Q: The target is a PqqD family protein from a Betaproteobacteria bacterium: MENEVARGFPEFHTAGFGGPVTIPVKRLDGLILRKVQQDLLLLDTESHQIHQLNETASFIWDNWEQVPDPVEIARLLAQKFDVEEQVVLNDVSAMVGRLRELKLLVV

The starting binder is a nanobody, numbered sequentially along its chain: QVQLVESGGGLVQPGGRLRLSCAASGFTSTPEFNQWYRQSPGTERELVAAIVDDGSQTDYGDSVKGRFTISRDNAKTTVYLEMNSLKPEDTATYYCSAYSGRRFYWGRGTQVTVSS

Here is the predicted structure of the unmutated complex.
């Protein structure tokens, strides 16, 4: 029961006008990236801060263009690391929120 | 063991120039980022300049853009900061830093004083 309907995902939330009002996208302008093992390093040339994205945050970043949906990202992560889906969803949702606060995901 | 050693600091008059050097040892590969930070008493440490491992991209703090240049040698073992048109506001302890293997490494710092 939780697969398709519990999500209420695009079919339910896209009320005929094209979809969610605001889906953030990756900010690629003003960022310098380096990949280190499972982590991603971003130097933000506007704030002059270096951000280190751990494995989970890096997974969100790497997959966000294809899967801009925290619920689906959490499902993929839960399968990949064999962890509880709800715990992962909480972490992913919090991380997406933080990425927006840091202006690494922008609307 | 990783070490970063700064040199080239000193006393200089306003409008002068200095070149700081940062000798790195103990790294198994070129750090992903090398940086210069600075700090004056009573202030937070701030980024002065950064350069990526292949040298292709750099970043500069707003107050030093156009006056300072970060670079590295061909062997990628020494990082430089060319400082031109120095101002009293540039007076600080300058720290070399490297980000490698998911952590920051820091030198002990070198003092730059811009005063007449």
């Amino acid at each position: 029961m939780e697969n398709e309907v519990a999500r209420g995902f695009p079919e339910f939330h896209t009320a005929g006008f094209g979809g969610p009002v605001t889906i953030p996208v990756k900010r690629l302008d003003g960022l310098i990236l380096r990949k280190v093992q499972q982590d991603l390093l971003l130097l933000d040339t506007e704030s002059h801060q270096i951000h280190q994205l751990n494995e989970t945050a890096s997974f969100i970043w790497d997959n966000w263009e294809q899967v801009p949906d925290p619920v689906e990202i959490a499902r993929l992560l839960a399968q990949k690391f064999d962890v509880e889906e709800q715990v992962v969803l909480n972490d992913v949702s919090a991380m997406v929120g933080r990425l927006r606060e840091l202006k690494l995901l922008v609307v | 063991q990783v070490q970063l050693v700064e040199s080239g600091g000193g006393l200089v008059q306003p409008g002068g120039r200095l070149r700081l050097s940062c000798a790195a040892s103990g790294f198994t590969s070129t750090p992903e980022f090398n940086q210069w930070y600075r700090q004056s008493p009573g202030t937070e440490r701030e980024l002065v300049a950064a350069i990526v491992d292949d040298g292709s991209q750099t970043d500069y703090g707003d107050s030093v853009k156009g006056r300072f240049t970060i670079s590295r040698d061909n062997a990628k073992t020494t990082v430089y900061l060319e400082m031109n048109s120095l101002k009293p506001e540039d007076t600080a302890t300058y720290y070399c830093s490297a980000y490698s293997g998911r952590r920051f490494y820091w030198g002990r710092g070198t003092q730059v004083t811009v005063s007449s």

A: All structures and binding outcomes here are computed predictions, and none has been measured.

Q: What do Gln57Phe in the binder's CDR2 and Arg102Ser in CDR3 do together?

A: The mutant is predicted to bind more weakly than the starting design. Gln57 packs against target Ile32, while Arg102 forms a salt bridge with target Asp39 and touches Gln52. Serine cannot supply that charge, but with no reliable pose, neither edit can be singled out.

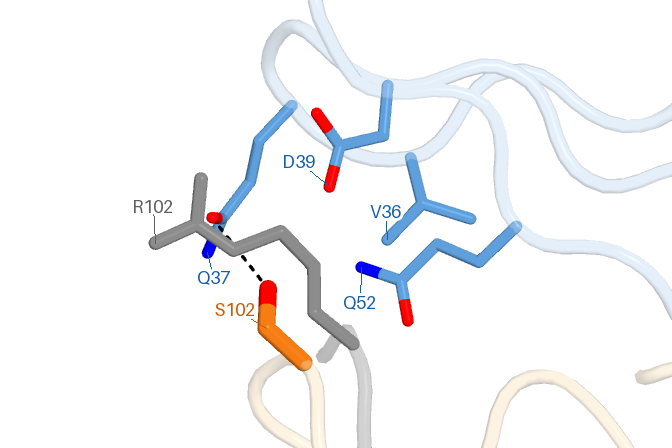
Arg102Ser near target Val36, Gln37, Asp39 and Gln52, with old side chains gray, new ones orange and target residues blue. Each close-up shows one of several predicted models, with close polar atoms joined by dashes; the description keeps to bonds found in a majority of the models.

Q: What about Asp53Asn in CDR2?

A: It is predicted to impair binding. Asp53 forms a salt bridge with target Arg34. The new pose is uncertain, but asparagine keeps the shape and drops the charge, suggesting that the charge matters.

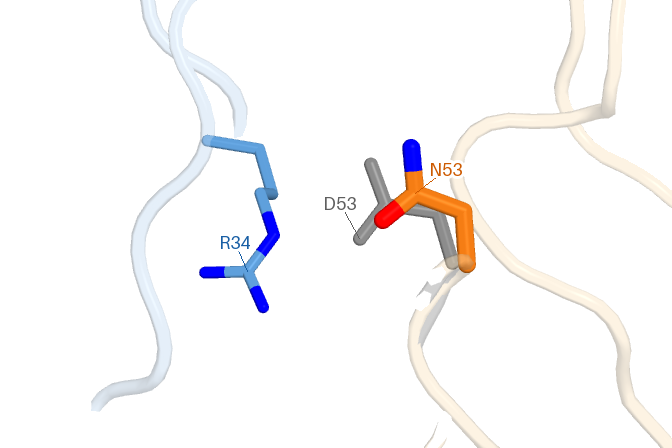
Asp53Asn beside target Arg34.

Q: And Val52Ser with Asp59Glu, both in CDR2?

A: This mutant is less likely to bind, by the model. Val52 rests against target Arg34; Asp59 touches target Thr45 and hydrogen-bonds to His48. Serine offers less nonpolar surface and glutamate may overreach, though no dependable pose confirms either idea.

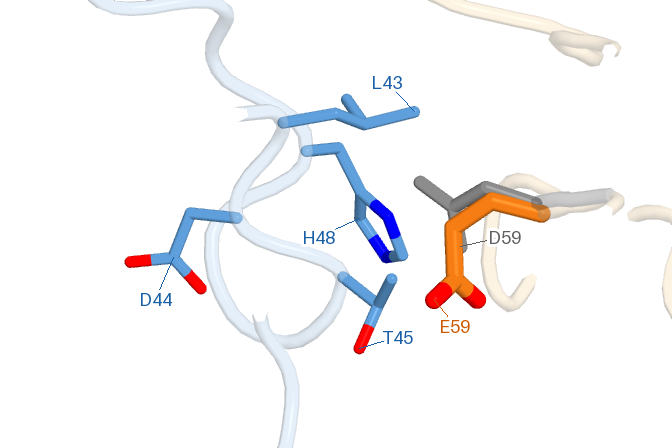
Asp59Glu laid onto the earlier pose, near target Leu43, Asp44, Thr45 and His48.

Q: How does Ala50Asp in CDR2 fare with Phe104Tyr in CDR3?

A: The pair is predicted to be harmful. Ala50 grazes target Leu43, and Phe104 leans on target Ile50. Both edits bring polar groups toward greasy side chains, a plausible cost, but the model cannot place this mutant with confidence.

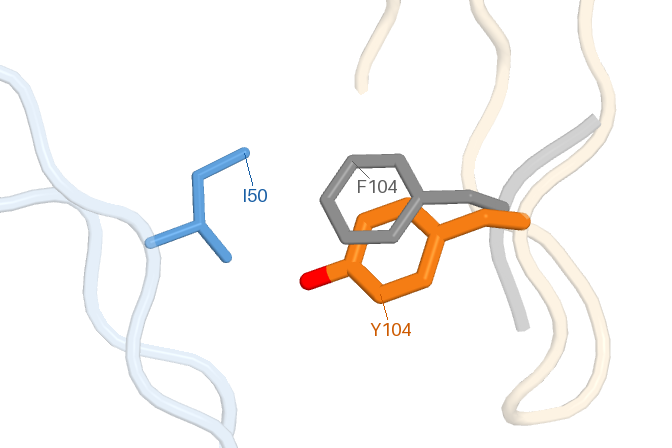
Phe104Tyr overlaid on the earlier pose, beside target Ile50.

Q: Suppose Phe104Tyr comes with Val52Leu instead?

A: Predicted binding is again weaker. Leucine might crowd target Arg34, or tyrosine's hydroxyl might suit target Ile50 poorly. The pose is unresolved, and Phe104Tyr never appears alone, so the cause stays open.

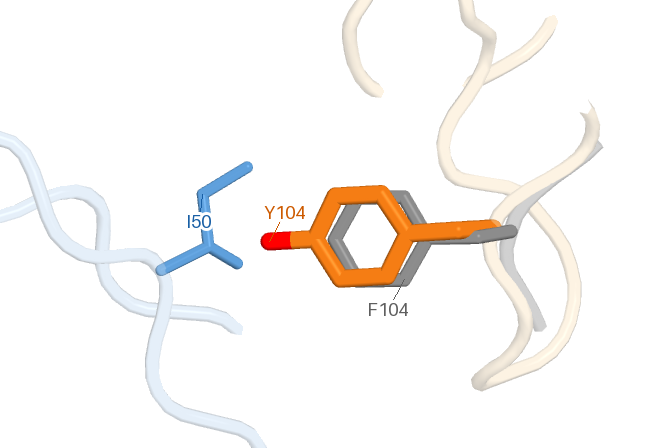
Phe104Tyr from this mutant, set on the earlier pose next to target Ile50.

Q: What does Glu32Lys do in CDR1?

A: By the model, it makes binding less likely. Glu32 packs against target Val36 and Leu41. No trustworthy pose emerges, but a positive charge may be unwelcome near target Arg34 and Lys35.

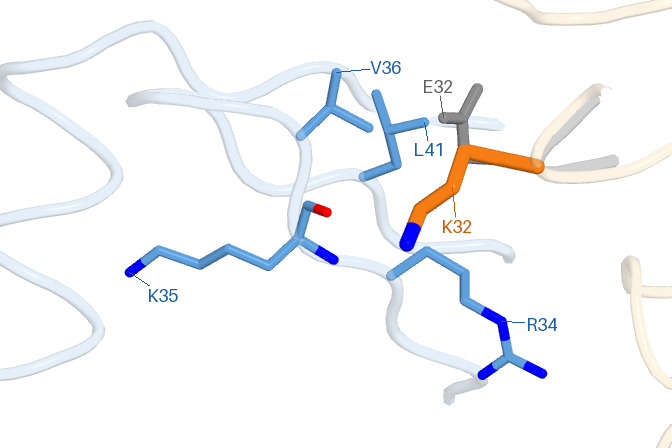
Glu32Lys superposed on the earlier pose, with target Arg34, Lys35, Val36 and Leu41.

Q: What comes of Val52Ile with Asp54Arg in CDR2?

A: They are predicted to impair binding. Both original residues meet target Arg34, Val52 by packing and Asp54 through a salt bridge. Arginine would turn that attraction into repulsion, although the pose is unclear and isoleucine's bulk may contribute.

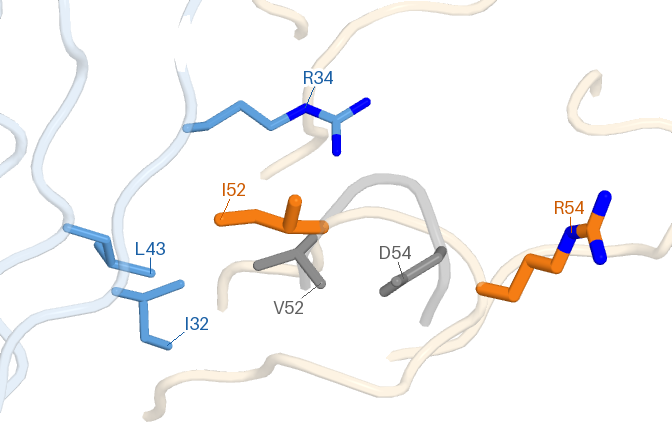
Val52Ile and Asp54Arg near target Ile32, Arg34 and Leu43.

Q: And Arg102Gly with Phe104Asn in CDR3?

A: These are predicted to be harmless, though no improvement. Gly102 loses the salt bridge to target Asp39, and Asn104 only brushes target Ile50. The binder shifts, also losing Asp54's salt bridge to target Arg34 and Asp59's hydrogen bond to target His48. Perhaps new packing compensates: binder Phe33 reaches target Ile32 and Leu42, and binder Gln35 reaches target Leu43. The starting design remains the running best.

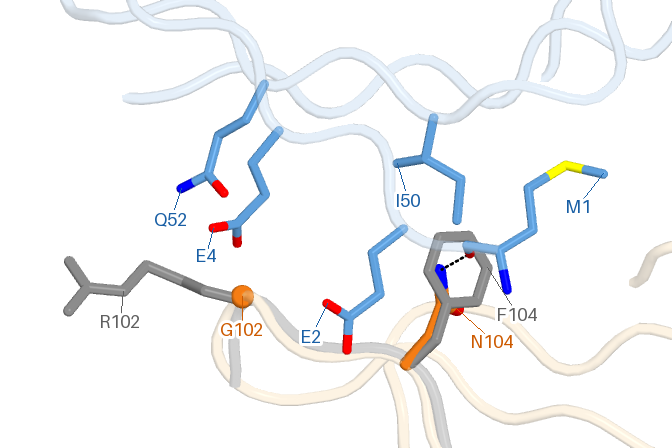
Arg102Gly and Phe104Asn, with the old binder laid onto the new pose, near target Met1, Glu2, Glu4, Ile50 and Gln52.

Q: What if Phe33Val in CDR1 accompanies Asp54Arg?

A: The mutant is predicted to bind more weakly. Phe33 spreads across target Arg34, Leu41, Leu43 and Ile50, a patch valine is probably too small to cover. Lacking a credible pose, that cannot be separated from the charge reversal beside target Arg34.

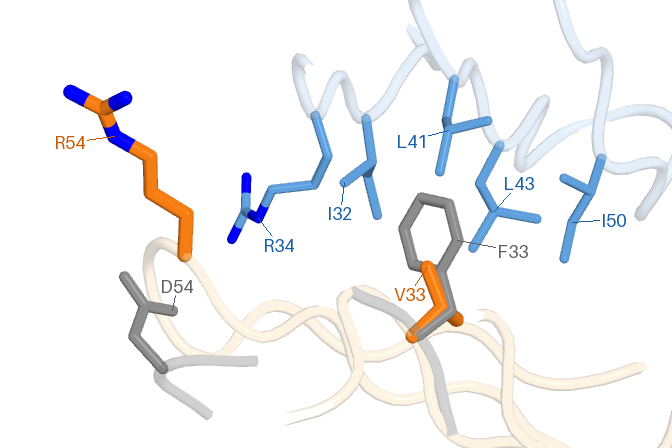
Phe33Val and Asp54Arg placed on the earlier pose, with target Ile32, Arg34, Leu41, Leu43 and Ile50.

Q: How about Tyr99His in CDR3?

A: It is predicted to improve binding and becomes the running best. Histidine keeps tyrosine's packing on target Leu41 but gives up the hydrogen bond to target Gln52. Binder Glu32 leaves Leu41, while binder Phe33, Asp59 and Arg102 gain contacts with target Ile32, Leu43 and Gln37 respectively, the last a hydrogen bond. The smaller ring may let the surfaces settle together.

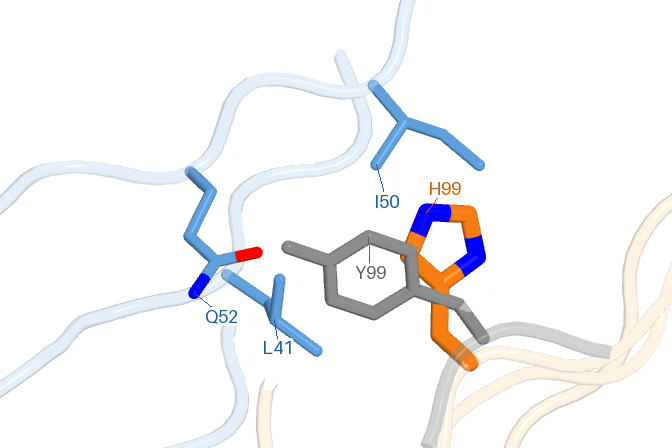
Tyr99His beside target Leu41, Ile50 and Gln52.

Q: From there, what do Asp53Ser and His99Arg do?

A: This mutant is far less likely to bind, by the model. Serine removes a salt bridge to target Arg34, and arginine replaces a compact ring on target Leu41 with a long, charged chain. Either could hurt, and there is no convincing pose to consult.

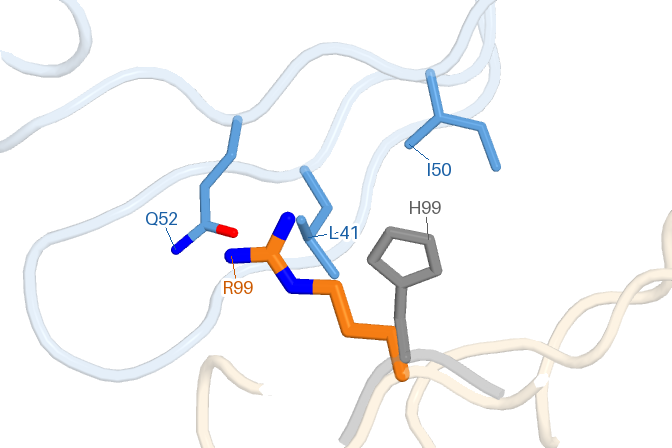
His99Arg laid onto the earlier pose, near target Leu41, Ile50 and Gln52.

Q: What about Gly101Gln in CDR3?

A: The edit is predicted to be harmful. Gly101 skims target Val36, whereas glutamine makes no lasting contact. Binder Glu32 loses its packing on target Arg34, and binder Phe33 on target Ile32. The loop may need glycine's flexibility.

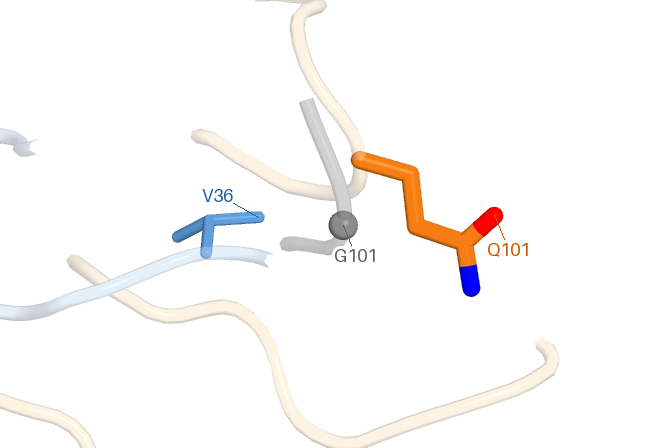
Gly101Gln near target Val36.

Q: And Gln35Asn in CDR1 with Val52Ala?

A: This mutant is predicted to bind more tightly, and both edits join the running best. The shorter side chains ease off target Ile50 and Arg34, respectively. Meanwhile, binder Glu32 packs on target Leu41, binder Ala50 on target Leu43, and binder Gln57 hydrogen-bonds to target Arg34. Trimming may make room for these neighbours, though neither edit can claim the credit alone.

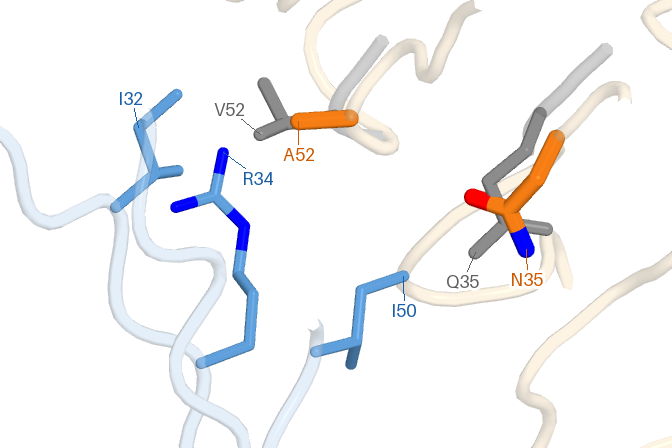
Val52Ala and Gln35Asn with target Ile32, Arg34 and Ile50.

Q: What happens with His99Tyr and Arg102Gly?

A: Together they are predicted to impair binding. Tyrosine keeps the packing on target Leu41 and Ile50 and restores the hydrogen bond to Gln52, but glycine forfeits arginine's bonds to target Gln37 and Asp39. Binder Phe104 gains packing while Ala50, Asp53 and Asp59 lose some. Arg102Gly was tolerated earlier with a different partner edit and a shifted pose, so its cost may depend on context.

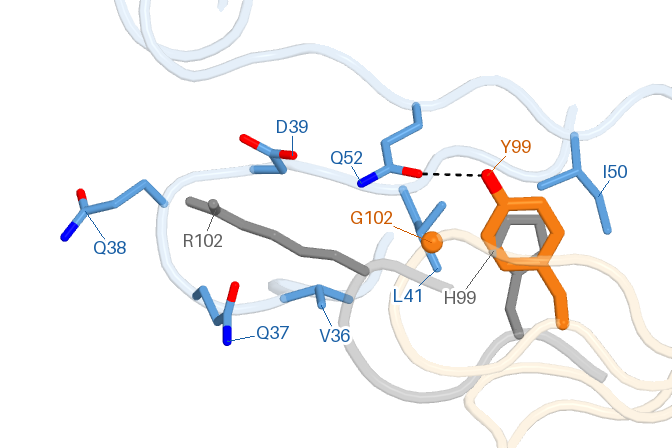
His99Tyr and Arg102Gly among target Val36, Gln37, Gln38, Asp39, Leu41, Ile50 and Gln52.

Q: How do Asn34Thr in CDR1 and Phe104Gln fare?

A: They are predicted to be helpful, and both enter the running best. At this stage, neither binder position touches the target consistently, before or after the edits, so contacts do not explain the gain.

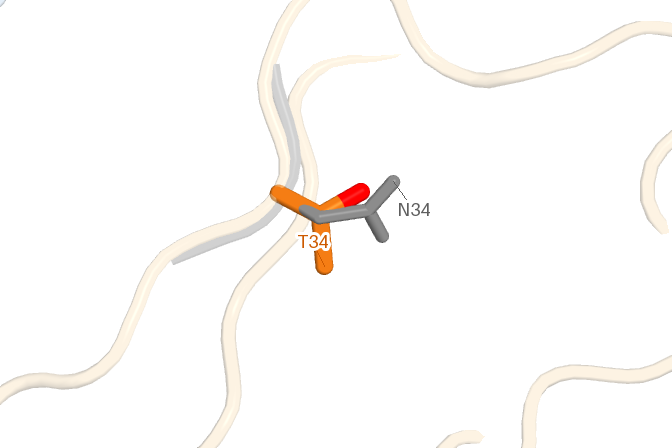
Asn34Thr, with no target residue close enough to be drawn.

Q: What does Thr58Leu do in CDR2?

A: Binding is predicted to weaken. Threonine lightly touches target Ile32 and Thr45, and leucine packs against target Ile32 and Leu43. However, binder Glu32, Ala50 and Asp53 lose packing on target Leu41, Leu43 and Arg34, respectively. The added bulk may prop the surfaces apart.

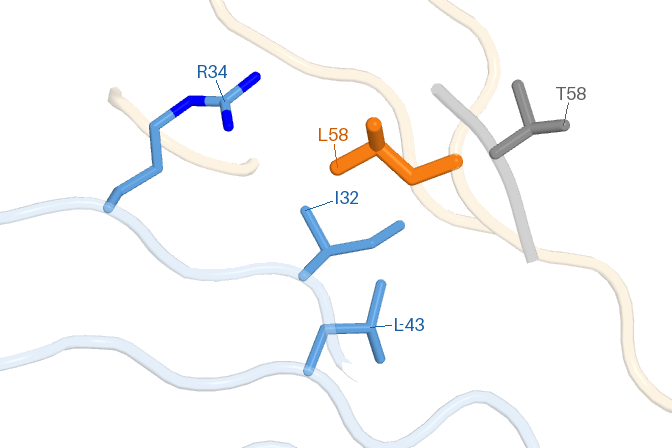
Thr58Leu near target Ile32, Arg34 and Leu43.

Q: And Phe33Met?

A: The model makes this mutant less likely to bind. Methionine holds target Leu41 and Leu43 but misses Ile32, Arg34 and Ile50, which phenylalanine also covers. Binder Glu32, Ala50 and Asp53 again lose packing, despite a new hydrogen bond from binder Gly101's backbone to target Gln52. A broad ring seems to fit better than a flexible chain.

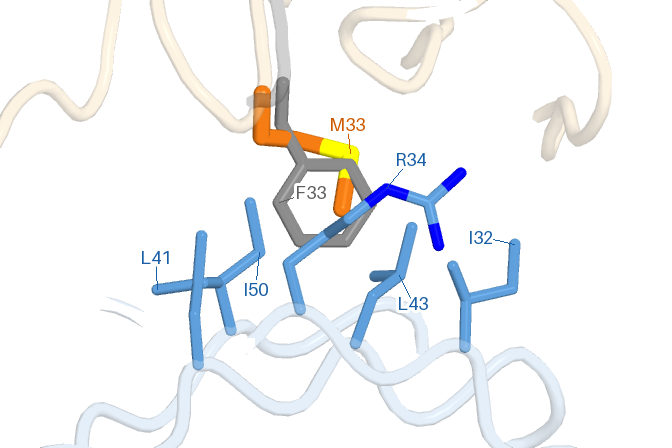
Phe33Met with target Ile32, Arg34, Leu41, Leu43 and Ile50.

Q: Which design is best overall?

A: The one carrying Asn34Thr, Gln35Asn, Val52Ala, Tyr99His and Phe104Gln. It has a confidently modelled interface and is predicted to bind far more tightly than the start: QVQLVESGGGLVQPGGRLRLSCAASGFTSTPEFTNWYRQSPGTERELVAAIADDGSQTDYGDSVKGRFTISRDNAKTTVYLEMNSLKPEDTATYYCSAHSGRRQYWGRGTQVTVSS

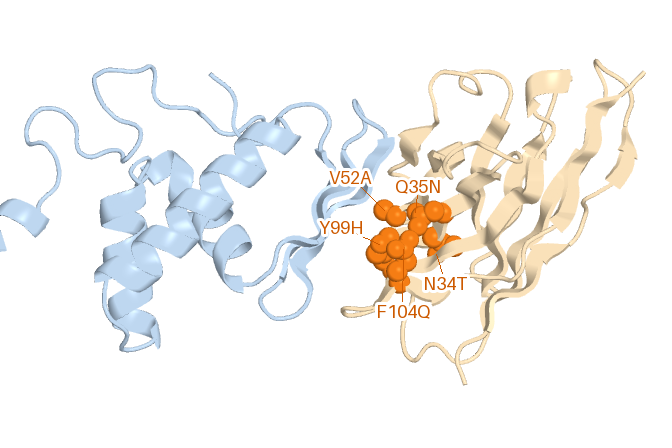
The final complex, with the target pale blue, the binder pale orange and side chains that differ from the start as orange spheres.

Q: What does this target want from a binder?

A: The predictions favor nonpolar cover for its strand residues Ile32, Leu41, Leu43 and Ile50, centred on an aromatic ring at binder Phe33, with Glu32, Ala50 and a compact His99 alongside. Around that patch, they favor matched polar partners: binder Asp53, Asp54 and Gln57 for target Arg34, binder Arg102 for target Asp39, and binder Asp59, Asp62 and the Tyr60 backbone for target His48, where binder Leu47 also packs.

They also favor the short pair Asn35 and Ala52 in the binder, and glycine at 101. They disfavor losing negative charge or adding positive charge near target Arg34, giving up the ring at binder position 33, and adding bulk at 58. A new contact may not be worth having if it unseats its neighbours.